The target was a cupin from Roseateles: MPDGPLRLLVNRYVIREGANLPWHLHPEQRYAYVESGSIRVEDERGNSQVYAPGQTLVEQRQVVHRGINLGQGEVSLLVFDYVPRGVHTNTVVRTSAP

The starting antibody Fv, numbered sequentially along each chain: VH: EVKLQQSGAELARPGTSVKLSCKASGYTLTDHPMQWIKQRPGQGLEWIGAVNPEIGYTRFSQKFKGKATLTADKSSSTAYMQLSSLSSEDSAVYFCARQHPIPGPSGSIYLDYWGQGTSVTVSA VL: DIVMTQSQKFMSTSIGDRVSITCKASQNIGKFLAWYQQKPGQSPKLLIYSASTRATGVPDRFIGSESGTDFTLTISNMQSEDLADYFCQQDGKYPYAFGAGTKLELK

Backbone model:
């Protein structure tokens, strides 16, 4: 949890069939709930895990990772970011893989 | 700079197969899906299918199921389309096009870079 | 499958005019539509995605809009370099079909 006054950002993110999330990181720890579809999350340390509908994922702050939509149809995520007040985003995209 | 360099023109006989290539440079091939599009002379664009090079996942329009095969080779940074059982209907220019990887609230898809096209001519 | 209809195959126009090219989807596709420009002997070039967002480097005179399943590409103050074929493509549902195209010609 970051220090000081916090703001909760809640967004629904869609990952299209056949699409990948590029390598990225979150300055603050991200919490997500899989509403639909199956997603494989891989991190820079070589860890990999598949998440299905109804599962929650926690993405550690500052850890570079990516997501891959494994199924037919879209992946829908409900995403929760606790960020310092005045911060509007919690994603930094890397231009290359780790 | 991102570039998709397609293989040269093909002249083929009916009933044979051809394999077209699309070499990607300026980005990592497996970070982006690739779509393939057909254009017959003087006609519009026809969507063939798409491949996700990271996992080998493919989708095709119904017309091209059994006609087209889409593959990719990470080590050569090259996507391929094989067209089988060629007929005069397959004479066209074929484009590869890079799909922008869009995660986000909208999930929009678009083709931000296109190859120069490969002409395939099928003659009796 | 979703059908994309561009009812005008040819449109005659003059330099400086305001031109609107239409594309109609056979079912609701939200904002999942892109516009491409193709000049003779060239590959298509992305103009607009998400129905109304201009791609990098595309002049402000290209304006995308939508109402329900009707999509419009408007070119304000038409220039000579805008004479080309224009195609819509839907990306709401596989197969990602194109419209048949609209060719802009000088009067």
């Amino acid at each position: 949890m970051p220090d000081g006054p916090l703001r909760l950002l809640v967004n629904r993110y869609v990952i299209r069939e056949g699409a990948n999330l590029p390598w990225h990181l979150h300055p603050e720890q991200r919490y997500a709930y899989v509403e639909s579809g199956s997603i494989r999350v891989e991190d820079e340390r070589g860890n990999s895990q598949v998440y299905a509908p109804g599962q929650t994922l926690v993405e550690q702050r500052q850890v570079v990772h990516r997501g891959i939509n494994l199924g037919q149809g879209e992946v829908s995520l409900l995403v929760f970011d606790y960020v310092p007040r005045g911060v509007h985003t919690n994603t930094v995209v890397r231009t290359s893989a780790p | 700079e991102v570039k998709l360099q397609q293989s040269g023109a093909e002249l083929a006989r009916p009933g044979t197969s051809v394999k077209l290539s699309c070499k990607a440079s300026g980005y990592t091939l497996t970070d982006h899906p690739m779509q393939w599009i057909k254009q017959r002379p003087g006609q519009g664009l026809e969507w063939i299918g798409a491949v996700n090079p990271e996992i080998g996942y493919t989708r095709f329009s119904q017309k091209f199921k059994g006609k087209a095969t889409l593959t990719a080779d990470k080590s050569s940074s090259t996507a391929y389309m094989q067209l089988s059982s060629l007929s005069s209907e397959d004479s066209a220019v074929y484009f590869c096009a890079r799909q922008h990887p869009i995660p986000g609230p909208s999930g929009s898809i678009y083709l931000d870079y296109w190859g120069q096209g490969t002409s395939v001519t099928v003659s009796a | 499958d979703i059908v994309m209809t561009q009812s005008q195959k040819f449109m005659s126009t003059s330099i400086g005019d305001r031109v609107s090219i239409t594309c109609k989807a056979s079912q609701n596709i939200g904002k999942f539509l892109a516009w491409y420009q193709q000049k003779p002997g060239q590959s298509p070039k992305l103009l607009i995605y998400s129905a109304s967002t201009r791609a990098t480097g595309v002049p402000d005179r290209f304006i995308g809009s939508e109402s329900g399943t009707d999509f419009t590409l408007t070119i304000s103050n038409m220039q000579s370099e805008d004479l080309a074929d224009y195609f819509c493509q839907q990306d709401g549902k596989y197969p990602y079909a194109f419209g048949a195209g609209t060719k802009l010609e000088l009067k």

All structures and binding outcomes described here were computed, and none was measured by experiment.

## Mutant 1: heavy I109F

Heavy I109F left the antibody a stronger predicted binder, and this mutant became the running best. The isoleucine had rested against target R16, whereas the phenylalanine only grazed it. Heavy P105 gained a backbone hydrogen bond with target V14, while heavy P103 lost its packing against target L21 and light D91 its salt bridge to target R16. These mixed changes did not readily explain the improvement.

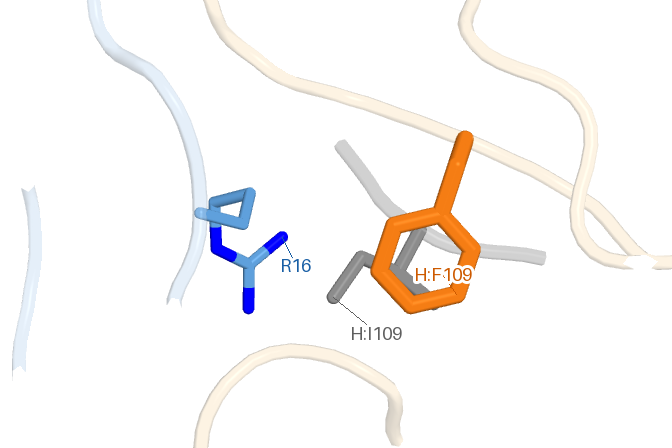
Heavy I109F beside target R16, with the old side chain in gray, the new one in orange and the target in blue. Each close-up shows one of several predicted models, with close polar atoms joined by dashes; a bond that most other predictions lack is treated as absent in the text.

## Mutant 2: heavy Y57L

Given heavy Y57L, the antibody was expected to bind far worse, and the edit was dropped. The tyrosine, in CDR-H2, had hydrogen-bonded to target E17 and lain against target E17, G18 and Q72. Leucine merely brushed target E17 and G71, although heavy R59 now reached target Q72. This surface probably needed a broad ring bearing a hydrogen-bond donor.

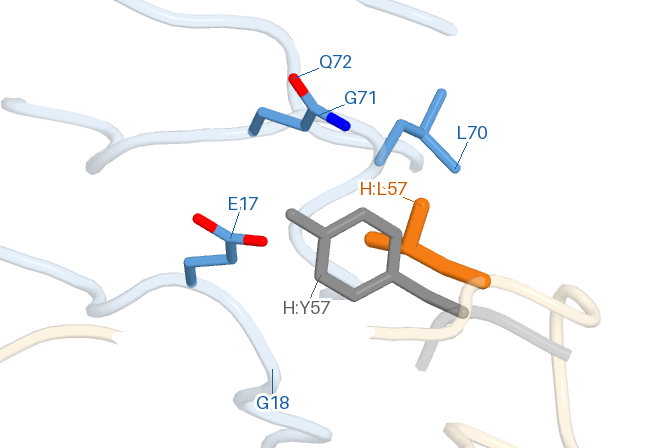
Heavy Y57L with target E17, G18, L70, G71 and Q72.

## Mutant 3: heavy D31E and light Y96W

After heavy D31E and light Y96W, the predicted affinity was far lower, and neither was kept. Heavy D31, in CDR-H1, had formed a salt bridge with target R66, a hydrogen bond to target W23 and another, through its backbone, to target N20. Light Y96 had scarcely met target R16. The mutant could not be placed reliably on the target, so the cause remained uncertain.

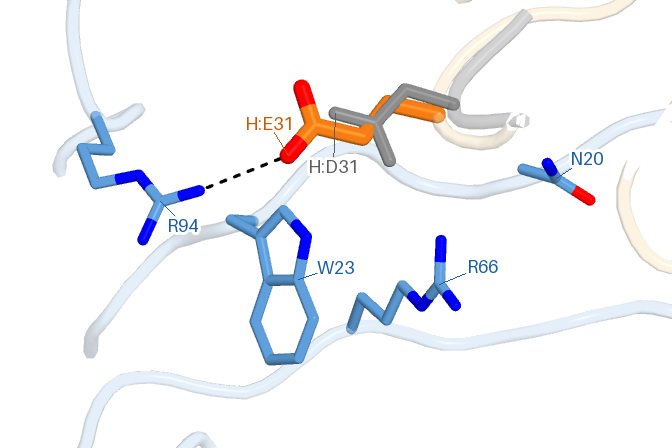
Heavy D31E with target N20, W23, R66 and R94.

## Mutant 4: heavy T30K and light G92F

Heavy T30K with light G92F made a much weaker predicted binder, and the running best stood. Both original residues had hydrogen-bonded through their backbones, heavy T30 to target N20 and light G92 to target R16. Larger side chains may have disturbed these close approaches, but no dependable model of the complex emerged.

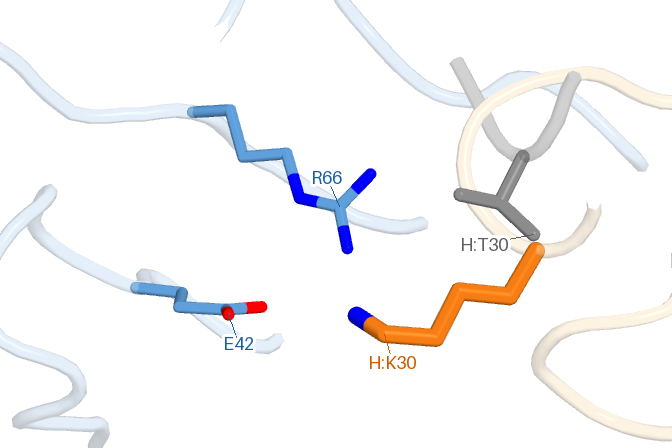
Heavy T30K with target E42 and R66.

## Mutant 5: heavy H32F and H100Y

With heavy H32F and H100Y, the antibody was predicted to bind better, and both edits joined the running best. Heavy H32 had only skimmed target N20, whereas the phenylalanine settled against target P22. Heavy H100, in CDR-H3, had lacked a steady partner, whereas the tyrosine met target A97. The backbone of heavy T30 gained a hydrogen bond to target R66, and that of light G92 lost its bond to target R16. Aromatic rings suit proline and alanine, so added nonpolar contact plausibly helped, though neither edit was tested alone.

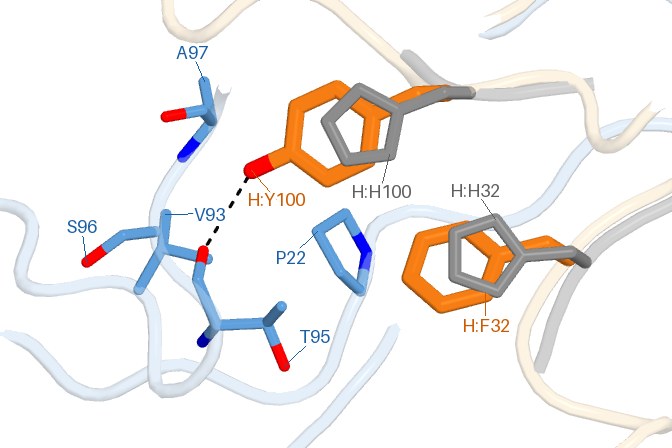
Heavy H32F and H100Y with target P22, V93, T95, S96 and A97.

## Mutant 6: heavy T30N

After heavy T30N, the computed affinity was lower, and threonine was retained. Asparagine kept the backbone hydrogen bond to target N20 but lost the one to target R66. Heavy Y57 also slipped off target Q72, although light G92 regained its bond to target R16. The branched threonine may have held the backbone in a more suitable shape.

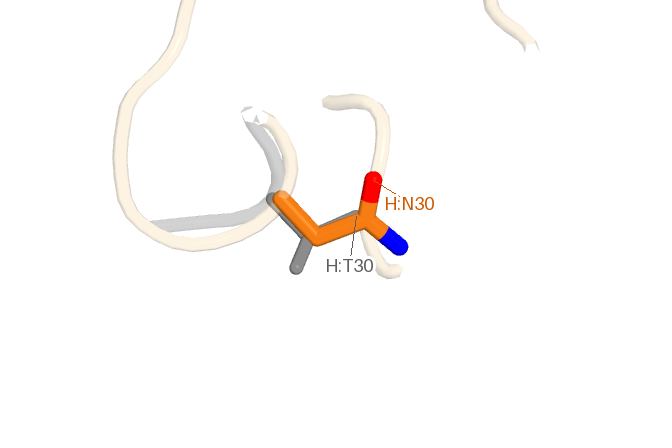
Heavy T30N, with no target residue near enough to be drawn.

## Mutant 7: heavy S106R and light G92Y

Heavy S106R and light G92Y left a weaker predicted binder and were discarded. The serine had made glancing contact with target V14 and R16, and the arginine grazed only the former. Light Y92 made the backbone hydrogen bond to target R16 that glycine lacked in the running best. The contacts did not explain the decline, though extra positive charge near target R16 may have been unfavorable.

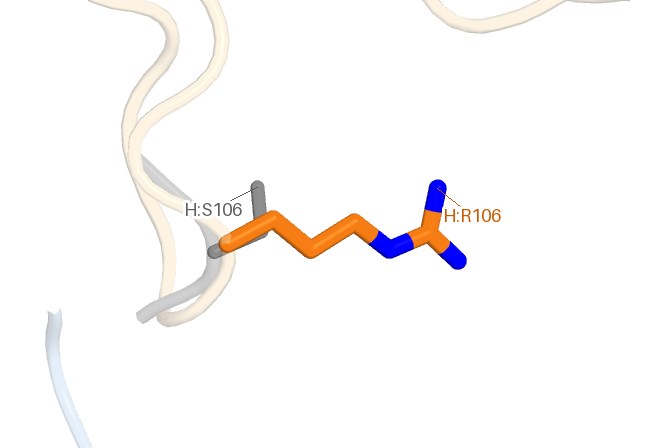
Heavy S106R, with no target residue within drawing distance.

## Mutant 8: heavy R59N and Y100I

Given heavy R59N and Y100I, the antibody was expected to bind much worse, and both were rejected. Neither new residue held a steady contact. Gone were the arginine's packing and salt bridge with target E17, and the tyrosine's contact with target A97. Heavy I55 and Y57 also lost their packing against target L70 and Q72, respectively. Losing the charge pair was a plausible cause, but was not isolated.

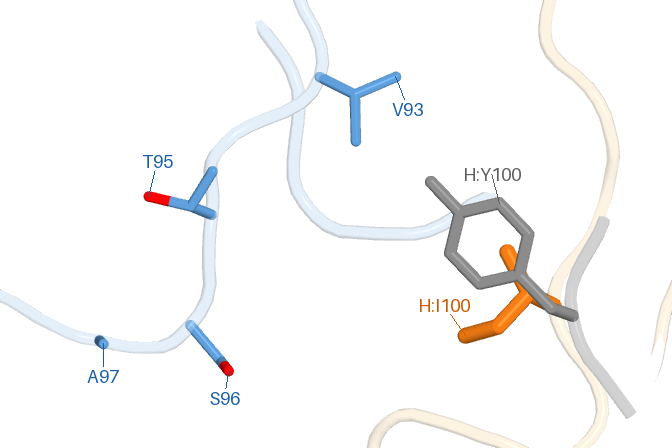
Heavy Y100I with target V93, T95, S96 and A97.

## Mutant 9: heavy N52S and P105L

After heavy N52S and P105L, the predicted affinity fell sharply, and the running best was unchanged. Heavy N52 had hydrogen-bonded to target N20 and the backbone of target G18. Heavy P105 had rested on target Y13 and bonded backbone to backbone with target V14. Serine's shorter reach or the loss of proline's rigidity could have mattered, but the complex was too uncertain to tell.

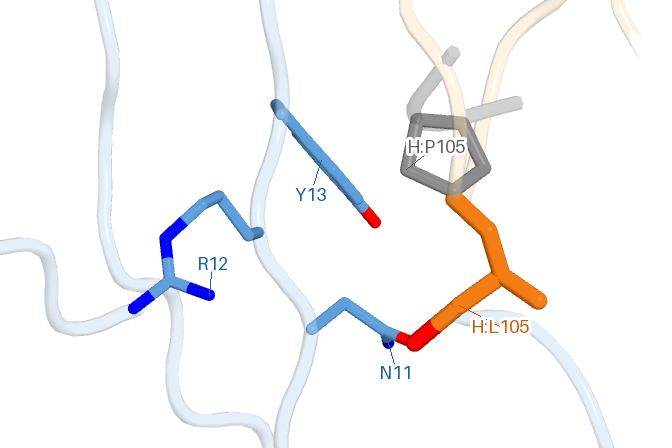
Heavy P105L with target N11, R12 and Y13.

## Mutant 10: heavy G104F

Heavy G104F produced a weaker predicted binder and was set aside. Glycine had hardly touched target Y13, whereas phenylalanine lay against target N11 and Y13, and light G92 recovered its bond to target R16. However, heavy P105, I55 and Y57 lost their packing against target Y13, L70 and Q72, respectively. The ring apparently won its place at the expense of existing contacts.

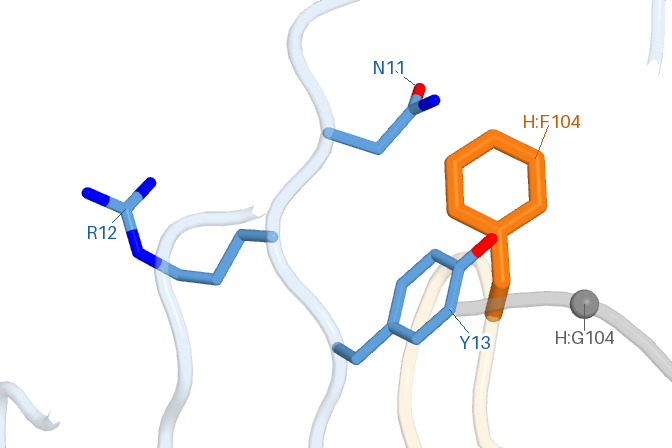
Heavy G104F with target N11, R12 and Y13.

## Mutant 11: heavy P101Q and G104I

With heavy P101Q and G104I, the antibody was expected to bind better, and this mutant became the running best. The proline had leaned on target P22. Glutamine instead hydrogen-bonded to the backbone of target V14 and R16 and fitted against target I15, R16 and L21. Heavy Y100 and P103 took over target P22, the latter also meeting target T91. Heavy I104, like the glycine, made only faint contact. An amide suits exposed backbone, which suggested a role for the glutamine, although the edits were not separated.

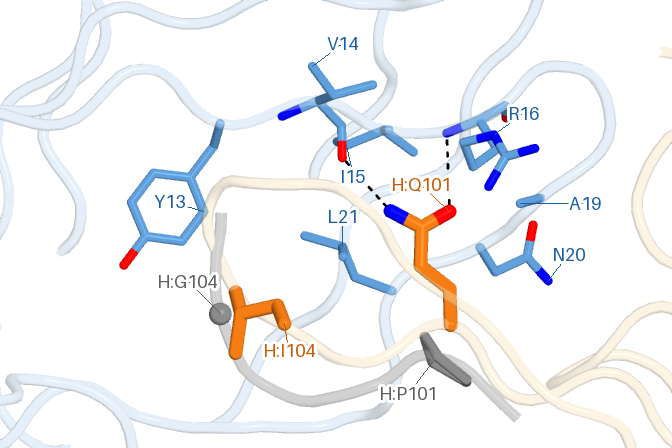
Heavy P101Q and G104I with target Y13, V14, I15, R16 and L21.

## Mutant 12: heavy G26E and Y57W

After heavy G26E and Y57W, the modelled affinity was about the same, and neither was adopted. Heavy G26 had grazed target S96, and glutamate found no steady partner. Tryptophan preserved the hydrogen bond to target E17 and the packing against target E17 and G18, consistent with a need for a donor-bearing ring. It gave up target Q72, to which heavy R59 now bonded. Heavy F32 lost target P22, and heavy Q101 exchanged target V14 and I15 for A19.

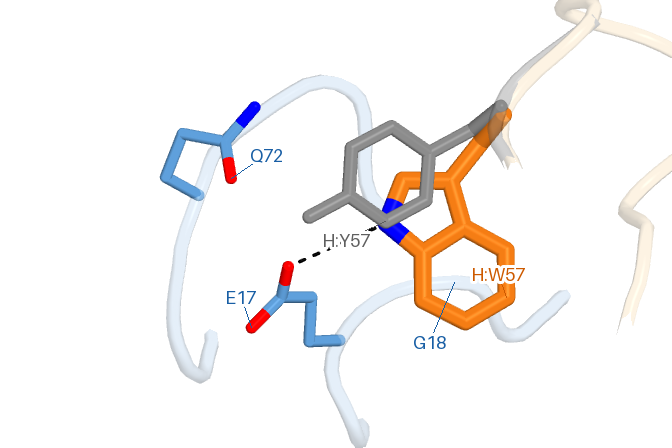
Heavy Y57W with target E17, G18 and Q72.

## Mutant 13: heavy Y100L and light Y94E

Heavy Y100L and light Y94E left a roughly equal predicted binder, so the running best stood. The tyrosines had engaged target P22 and E17, respectively, and neither replacement made steady contact. Heavy R59 traded its salt bridge with target E17 for packing and a bond to that residue's backbone. Target R16 lost contacts with heavy Q101 and light G92 but gained a salt bridge to light D91, which may have compensated.

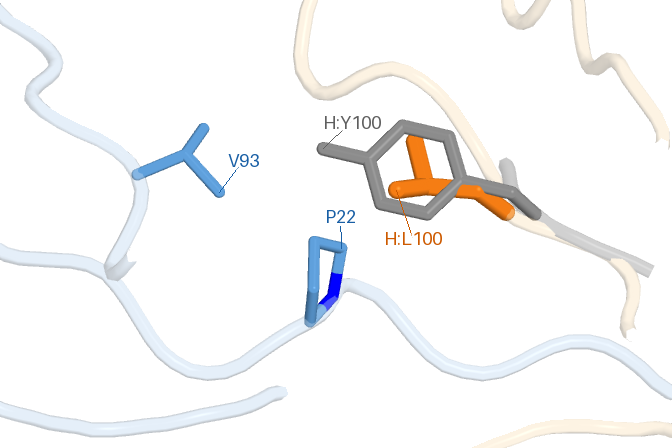
Heavy Y100L with target P22 and V93.

## Mutant 14: heavy F109V

Given heavy F109V, the antibody was expected to bind about as well, and phenylalanine stayed. In the running best the ring now rested against target R16, and valine did likewise, although light Y94 lost its hydrogen bond to the backbone of target E17. A smaller nonpolar side chain seemed sufficient in this setting.

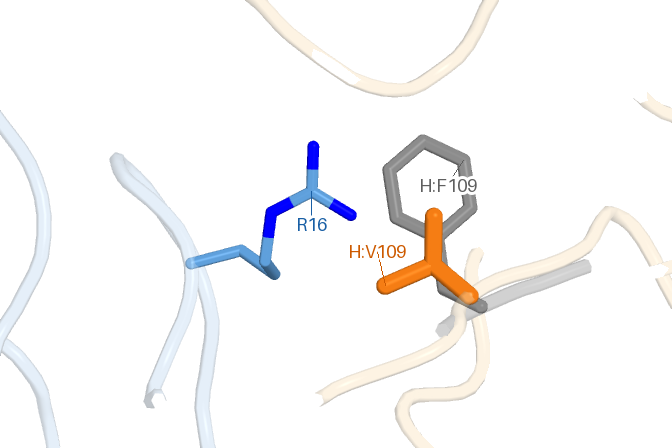
Heavy F109V with target R16.

## Mutant 15: heavy Y110L

After heavy Y110L, the predicted affinity was essentially unchanged, and the edit was not carried forward. Neither residue at this CDR-H3 position steadily touched the target, which probably explained the tolerance.

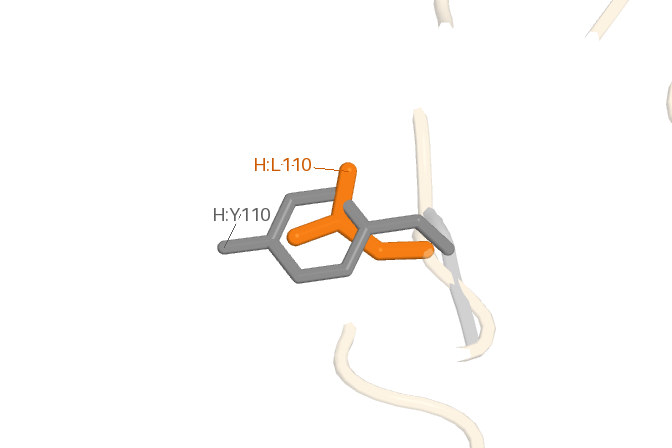
Heavy Y110L, with no target residue close enough to show.

## Mutant 16: heavy G26Y and I55L

Heavy G26Y and I55L left the antibody about as good a predicted binder, and neither was kept. Tyrosine, like glycine, only brushed target S96. Leucine retained the isoleucine's contact with target L70 and added target I68, while heavy Q101 shifted from target I15 to A19. The nonpolar patch appeared to accept either isomer.

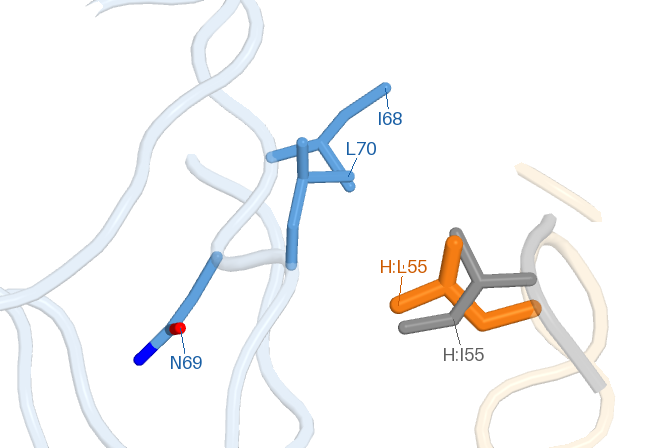
Heavy I55L with target I68, N69 and L70.

## The resulting design

The overall best was mutant 11, which carried heavy H32F, H100Y, P101Q, G104I and I109F. It was predicted to bind far better than the starting design, through a confidently modelled interface.

Its sequence: VH: EVKLQQSGAELARPGTSVKLSCKASGYTLTDFPMQWIKQRPGQGLEWIGAVNPEIGYTRFSQKFKGKATLTADKSSSTAYMQLSSLSSEDSAVYFCARQYQIPIPSGSFYLDYWGQGTSVTVSA VL: DIVMTQSQKFMSTSIGDRVSITCKASQNIGKFLAWYQQKPGQSPKLLIYSASTRATGVPDRFIGSESGTDFTLTISNMQSEDLADYFCQQDGKYPYAFGAGTKLELK

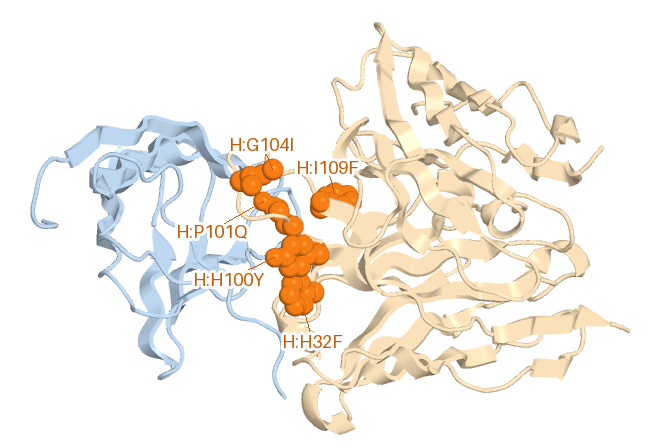
The final complex, with the target in pale blue, the binder in pale orange and the changed side chains as orange spheres.

The predictions favored an interface carried mainly by the heavy chain. Around target E17 to N20, they favored a donor-bearing aromatic ring at heavy 57 and, on the evidence of paired edits, arginine at heavy 59 and asparagine at heavy 52. Target N20 and R66 were well served by threonine at heavy 30 and probably aspartate at heavy 31. Along target Y13 to R16, the favored design offered glutamine at heavy 101 and proline at heavy 105 to bond with the target's backbone, and a nonpolar residue at heavy 109. Aromatic rings at heavy 32 and 100 covered target P22, though neither contact appeared indispensable, and an aliphatic residue at heavy 55 suited target L70.

The predictions argued against leucine at heavy 57, asparagine at heavy 30 and phenylalanine at heavy 104. Less certainly, they disfavored aromatic bulk at light 92 and added positive charge at heavy 30 or 106, near the target's arginines.